The target is an NlpC/P60 domain-containing protein from Schleiferilactobacillus.

Target sequence: MTKSINLDQVIGYMVVLQSHRITYSMAGSRTGADGTADCSGALYAALRAGGATDAGYVLDTDTLPAWLAYNGFIEIASNGAWSAQRGDVFIWGEKSQSAGGNGHTGIFVNEREIINCNYPENGIAIDQYHAFWEKAHRPYYRAYRYDAANARANQQVLDK

Starting minibinder sequence: NKYKDFAFELAVAKAAVVLGKAAKKAIEAGFVEEAEKDIKKAAKNEKKELKKFLKKNYPDVYDSMDEEDEKDLEKRFDKALKMILRELKRQ

This is the structural model for those sequences.
């Protein structure tokens, strides 16, 4: 059993949430279902819409990396330079210390821009990644890239 | 070490998905309060499965684990469990 994530559907879902004028809250549904979301909840819902596996719960920035690996994403940067591309997921904050208001996450729509649910813009916005990161005081970051072959390899290990 | 981190991520993700799907089924069936107790009980079993998964699939990682590695693995799992239980209580 292999499912490919459709990154265009992931990004399209974020755009749908934006068009519904979803506002920012860490206290509600977190996915937009009640009209509110946070950064990782919106991203989780979008990845699910694009074909990612059902985790059974709404993830945060501390639990997201394991589930990304489960779904075939590869960590391609750990606070180092990378050439971003459409579909790359970033996570701000050190591993296991990013939950709640201590981290941030979103997905690249192209090599320079992200779509993300954030507090300052009170919802979903497209931002220039580098400027947004600098305004946030250059937090520690990781980047993840989907690889369909890796997804298949990981599922073989997981099915054992 | 990226390889060790990857192995830990897969182990935790596998265990957390088991518990997460159980929680989702309980929510759909309307048995939220009963499910919290069952999920906590199942989590003790899934913690044992983390090391079994690593021993089976990543024996070099398993053989090299020290006390800090074990604490790290459990911390990652406990964070996932906390999120699953929070979702149950939100219902």

All structures here, and all verdicts on whether a substitution strengthens, weakens or maintains binding, are computed rather than measured.

In helix 1 of the starting binder, D5 forms a salt bridge with target K95 but lies near the like-charged target E75, while A13 rests against target A66 and Y70. What does D5→E + A13→G do?

Result: The pair is predicted to be very harmful, and the starting design remains the running best. The candidate cannot be placed reliably on the target, so its contacts are unknown. Glycine probably costs both packing and helix stability, and glutamate keeps the negative charge near E75, but their effects cannot be separated.

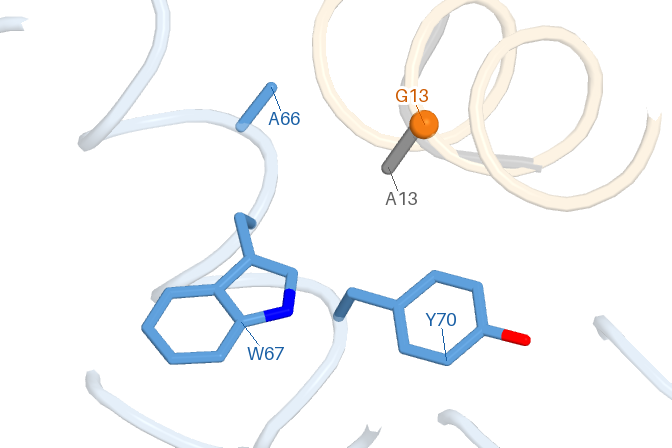
A13→G overlaid on the earlier design's pose, with the old side chain gray, the new residue orange, and target A66, W67 and Y70 blue. Only one of the repeated predictions is pictured each time, with dashes for its possible hydrogen bonds; the description keeps to bonds found in a majority of the models.

Binder F6 lies against target A69 and N154, and K21, further along helix 1, grazes target D54, A55 and G56. How does F6→Q + K21→D fare?

Result: This candidate underperforms in silico and is set aside, with no dependable model of the complex. Glutamine gives up an aromatic packing surface, and aspartate brings a negative charge toward target D54. Either could account for the decline.

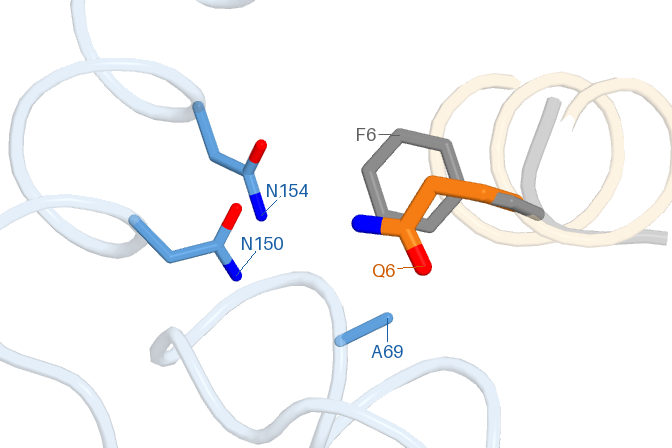
The F6→Q site, with target A69, N150 and N154.

Binder A16 in helix 1 lightly brushes target A55 and Y57. In helix 4, binder K79 makes a salt bridge with target D62 and a hydrogen bond to the backbone of target S96. What follows from A16→V + K79→E?

Result: Together they are expected to reduce affinity sharply, and neither is kept. No clear binding arrangement emerges. The charge reversal plausibly turns attraction to D62 into repulsion, although the branched valine, which suits a helix less well than alanine, may share the blame.

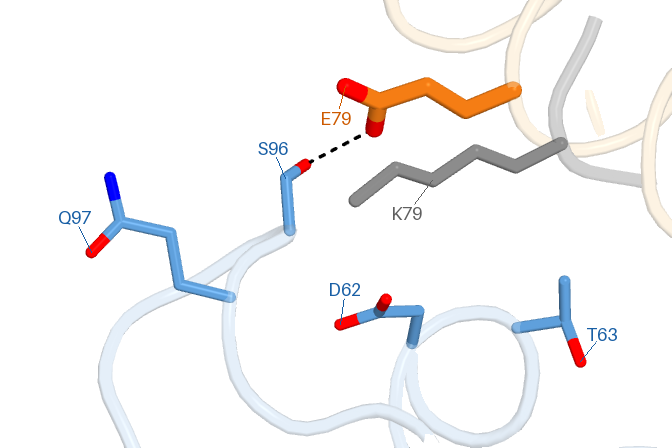
K79→E beside target D62, T63, S96 and Q97.

Binder A80, in helix 4, makes only glancing contact with target Y57 and T63. How does A80→V compare with the running best?

Result: It is inferior by the score, so alanine stays. The candidate's position on the target is uncertain. A light contact need not mean there is room to fill, and valine's two extra methyl groups may crowd the target or the binder's own helices.

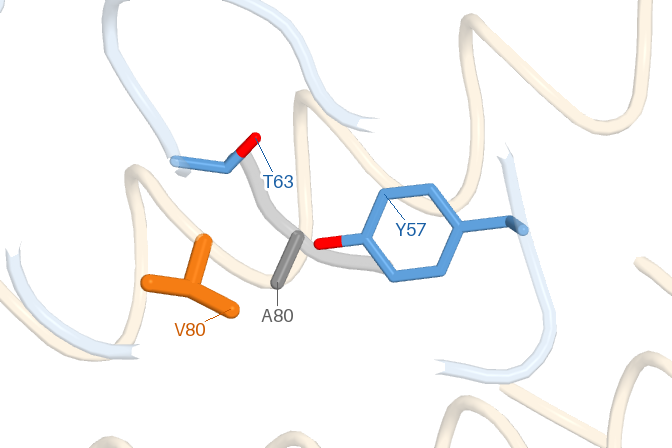
A80→V, shown with target Y57 and T63.

Binder M83, also in helix 4, lies across target Y57 and D60. What is the effect of M83→E?

Result: The substitution is predicted to be highly damaging and is dropped. There is no trustworthy complex to inspect, but chemistry suggests two costs: a flexible nonpolar chain is taken from a tyrosine ring, and a carboxylate is put beside the acidic D60.

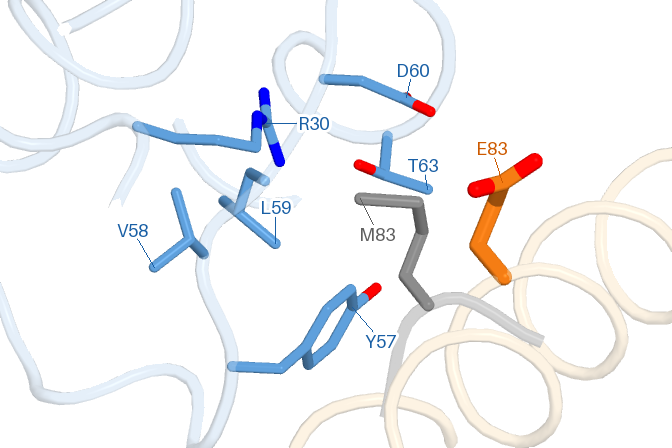
M83→E among target R30, Y57, V58, L59, D60 and T63.

Binder D5 sits between opposite charges on the target, pairing with K95 while lying close to E75. What happens with D5→N?

Result: Asparagine is predicted to be helpful, and this candidate becomes the running best. N5 loses the salt bridge and only skims target E75 and R142. Relief from repulsion by E75 apparently outweighs the lost attraction to K95. The earlier glutamate at this position, still negative, would have offered no such relief.

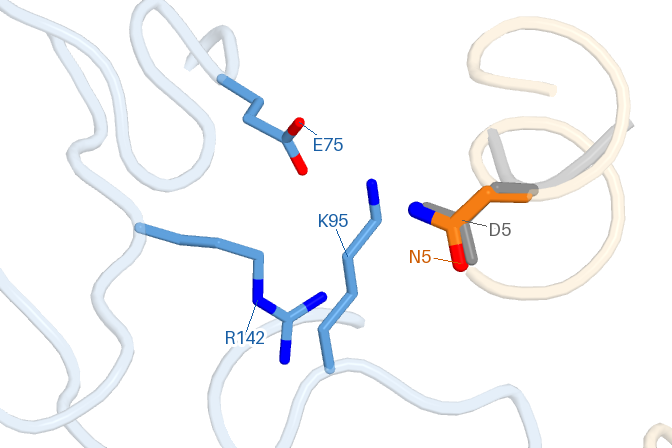
D5→N near target E75, K95 and R142.

Binder G20, in helix 1, is in faint contact with target A55, G56 and Y57. What does G20→T bring?

Result: The candidate underperforms badly in silico, and glycine is retained. No well-defined complex is obtained. The helix probably passes so close to this stretch of the target that a branched side chain has nowhere to go.

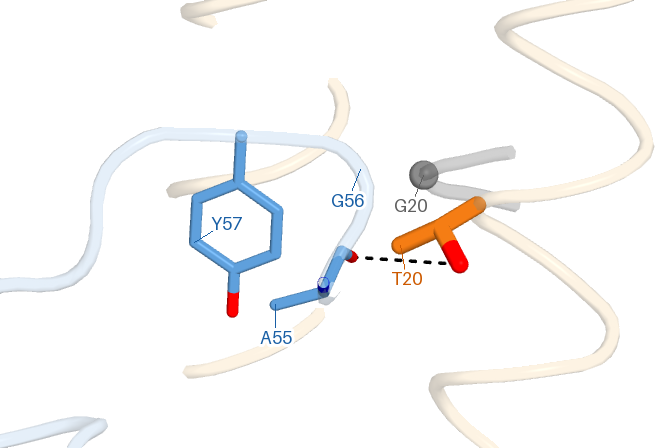
G20→T facing target A55, G56 and Y57.

In the running best, binder E9 leans on target P65 and A66, and binder K21 just reaches target D54, A55 and G56. How does the helix 1 pair E9→N + K21→Q perform?

Result: It is expected to enhance affinity greatly, and both substitutions join N5 in the running best. N9 keeps the contact with A66, while Q21 hydrogen-bonds to the backbone of D54. Binder V12 now meets A66 too, and binder L10 loses contact with target A69. The new hydrogen bond and a small resettling of the helix may explain the gain, but neither substitution can be credited alone.

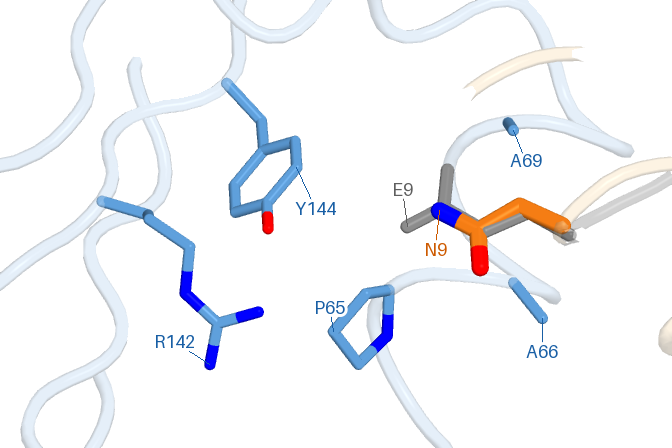
E9→N with target P65, A66, A69, R142 and Y144.

Binder A16 sits at the fringe of target A55 and Y57, hardly engaging either. What comes of A16→M?

Result: Methionine is predicted to be harmful and is not adopted. It does reach target L59, so the contacts alone do not explain the decline. Fitting a longer chain here may carry a cost in crowding, which would also be consistent with the earlier candidate containing valine.

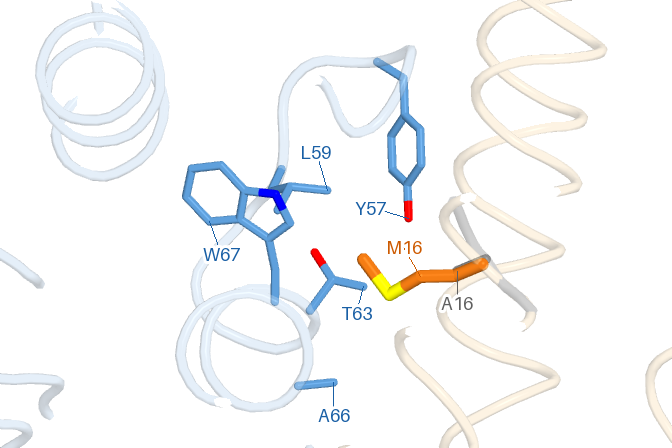
A16→M amid target Y57, L59, T63, A66 and W67.

In helix 2, binder N57 rests on target V157. How does the design respond to N57→I?

Result: This candidate is far inferior by the score and is discarded. Isoleucine might seem a natural partner for valine, yet no convincing placement on the target is found. The cause is unclear, though branching close to the backbone may disturb this part of helix 2.

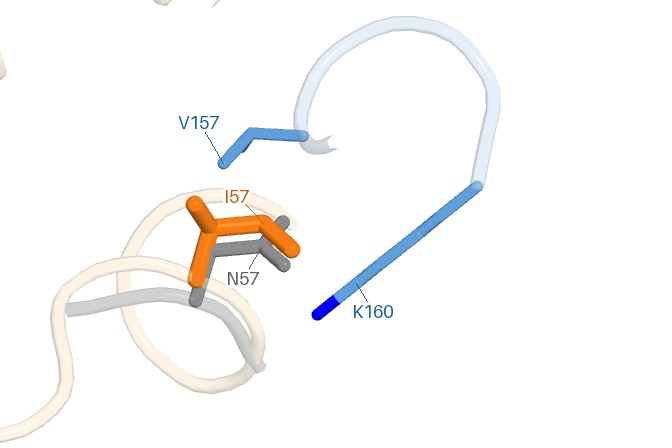
N57→I superimposed on the earlier design's pose, with target V157 and K160.

Binder F53, a turn earlier in helix 2, presses against target V157 and L158. What difference does F53→Y make?

Result: One added hydroxyl is expected to reduce affinity substantially, so phenylalanine stays. Y53 still contacts L158 but no longer V157, and binder L10 loses its own contact with L158. A polar group probably fits poorly in this nonpolar cluster and shifts the neighboring side chains.

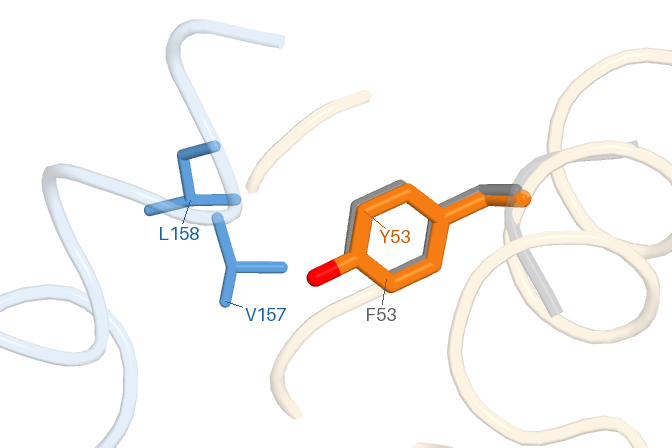
F53→Y next to target V157 and L158.

From helix 1, binder L10 nestles against target N154 and L158. Where does L10→N leave the design?

Result: The substitution is predicted to be severely damaging, and the running best is unchanged. The binder is modelled in a different position, where its N10 hydrogen-bonds to target Q9 and touches target A49. These contacts belong to another arrangement altogether, which suggests that leucine's hydrophobic packing helps anchor the original one.

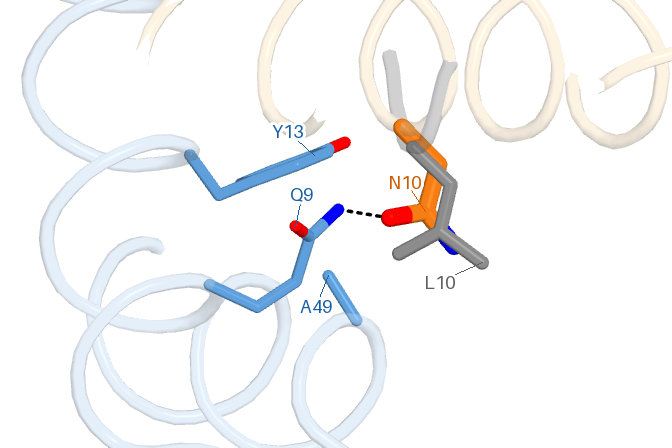
L10→N with target Q9, Y13 and A49, the earlier binder overlaid on the candidate's pose.

Binder K56, in helix 2, has only a marginal contact with target K160 in the running best. What does K56→E do?

Result: The candidate outperforms the running best in silico and takes its place. E56 has no persistent partner on the target, although binder K79 regains close packing with target S96. Removing a positive charge near K160 may improve the local electrostatics, but no direct contact at position 56 explains the gain.

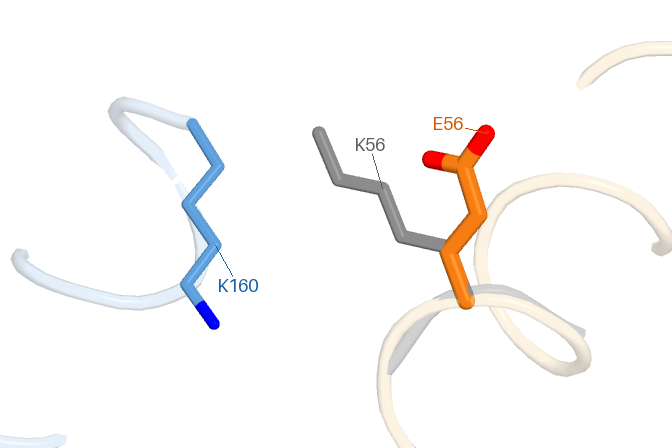
K56→E and target K160.

Binder M83 now spans target Y57, L59 and D60. How does M83→W fare?

Result: Tryptophan is inferior by the score and is not carried forward. It contacts target R30, Y57 and D60 and hydrogen-bonds to D60, but the L59 contact disappears, and binder F53 parts from target L158. The rigid ring may tilt the binder at the expense of packing elsewhere. Taken with the glutamate candidate, this points to a preference for a pliable nonpolar chain.

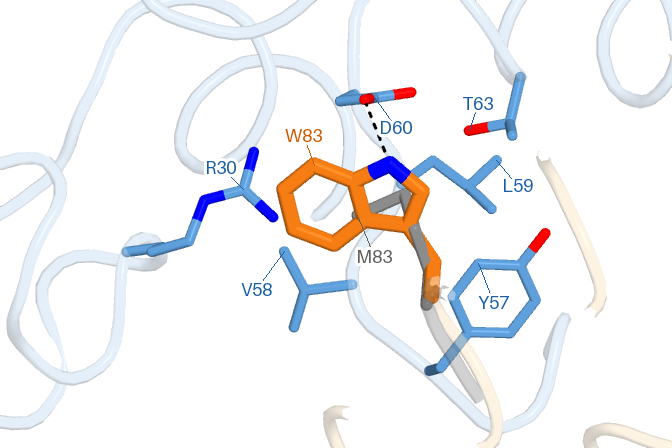
M83→W surrounded by target R30, Y57, V58, L59, D60 and T63.

Binder K24, in helix 1, forms a salt bridge with target D54 and touches target G56, while lying near the positive target R48. What is the outcome of K24→H?

Result: Histidine is predicted to be very harmful, so lysine remains. H24 keeps the G56 contact and avoids the like-charge encounter with R48, but has only a hydrogen bond to D54. Histidine is mostly uncharged at neutral pH, and here, unlike at binder position 5, the salt bridge seems to be worth more than the nearby repulsion costs.

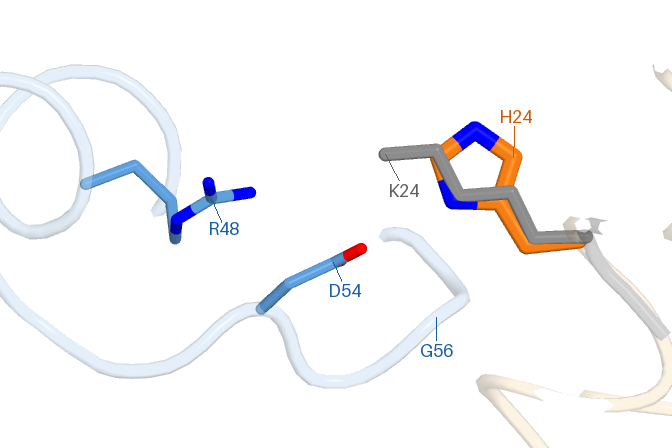
K24→H alongside target R48, D54 and G56.

On helix 1, binder F6 covers target A69 and N154, and binder V12 sits against target A66. What happens with F6→S + V12→W?

Result: The pair underperforms by a wide margin in silico and is rejected. S6 makes no lasting target contact, W12 scarcely meets A66, and binder N9 loses A66 as well. Two like-charge approaches also vanish, binder K24 to target R48 and binder R76 to target K95, without rescuing the candidate. Lost packing is the likely cause. Both candidates lacking F6 fall behind, but each carries a second substitution, so the ring's role remains an inference.

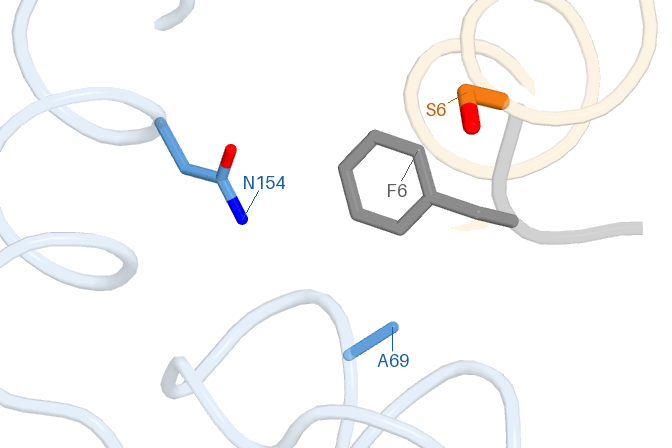
F6→S opposite target A69 and N154.

Binder G20, now followed by Q21, still sits just within reach of target A55, G56 and Y57. How does G20→T behave in the current running best?

Result: Threonine is again predicted to be highly damaging and is not kept, and again the binder cannot be placed with any certainty. The same outcome in two sequence backgrounds supports the idea that space at this position is tight, whether lysine or glutamine lies next door.

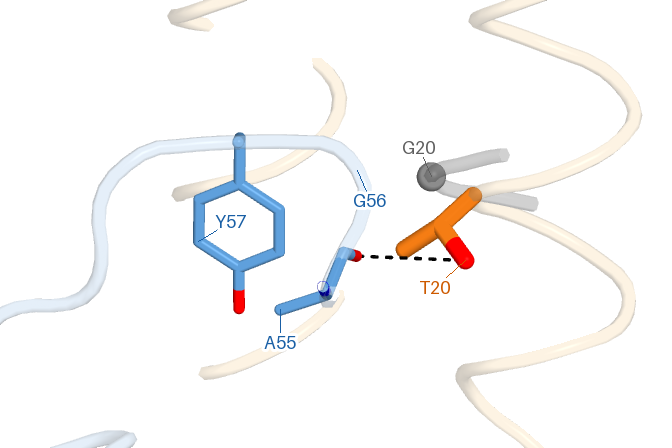
G20→T in this background, with target A55, G56 and Y57.

The best design overall carries D5→N + E9→N + K21→Q + K56→E. It is far superior to the start by the score, and its interface is modelled with confidence.

Final sequence: NKYKNFAFNLAVAKAAVVLGQAAKKAIEAGFVEEAEKDIKKAAKNEKKELKKFLKENYPDVYDSMDEEDEKDLEKRFDKALKMILRELKRQ

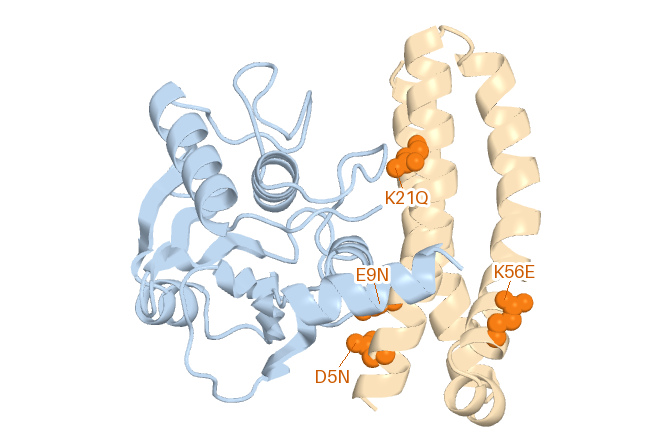
The whole final complex, with the target pale blue, the binder pale orange and the side chains that differ from the start as orange spheres.

Against this target, the predictions favor a binder that covers several nonpolar patches with closely fitting side chains. Binder L10 and F53 share target L158, and both do much better than the more polar replacements tried. Binder F6, V12, A13 and V17 line up along target A66, A69 and Y70, although none is tested alone. At target Y57, which binder M83 and I84 both contact, flexible methionine is preferred at position 83 over an acid or a large ring.

Around this packing, the predictions favor lysine at binder position 24 for target D54, and probably at 79 for target D62. Neutral asparagine suits position 5, where it hydrogen-bonds to target E75 in the final model. The amides N9 and Q21 are favored as a pair, the latter reaching the backbone of target D54. In helix 2, glutamate is preferred to lysine at 56, and asparagine to isoleucine at 57.

The predictions argue against added bulk at binder A16, G20 and A80, acidic side chains facing the target's acids, and polar groups in the cluster around target L158. They also favor preserving the overall fit over adding a single contact, since a side chain can gain a partner while the design as a whole loses ground.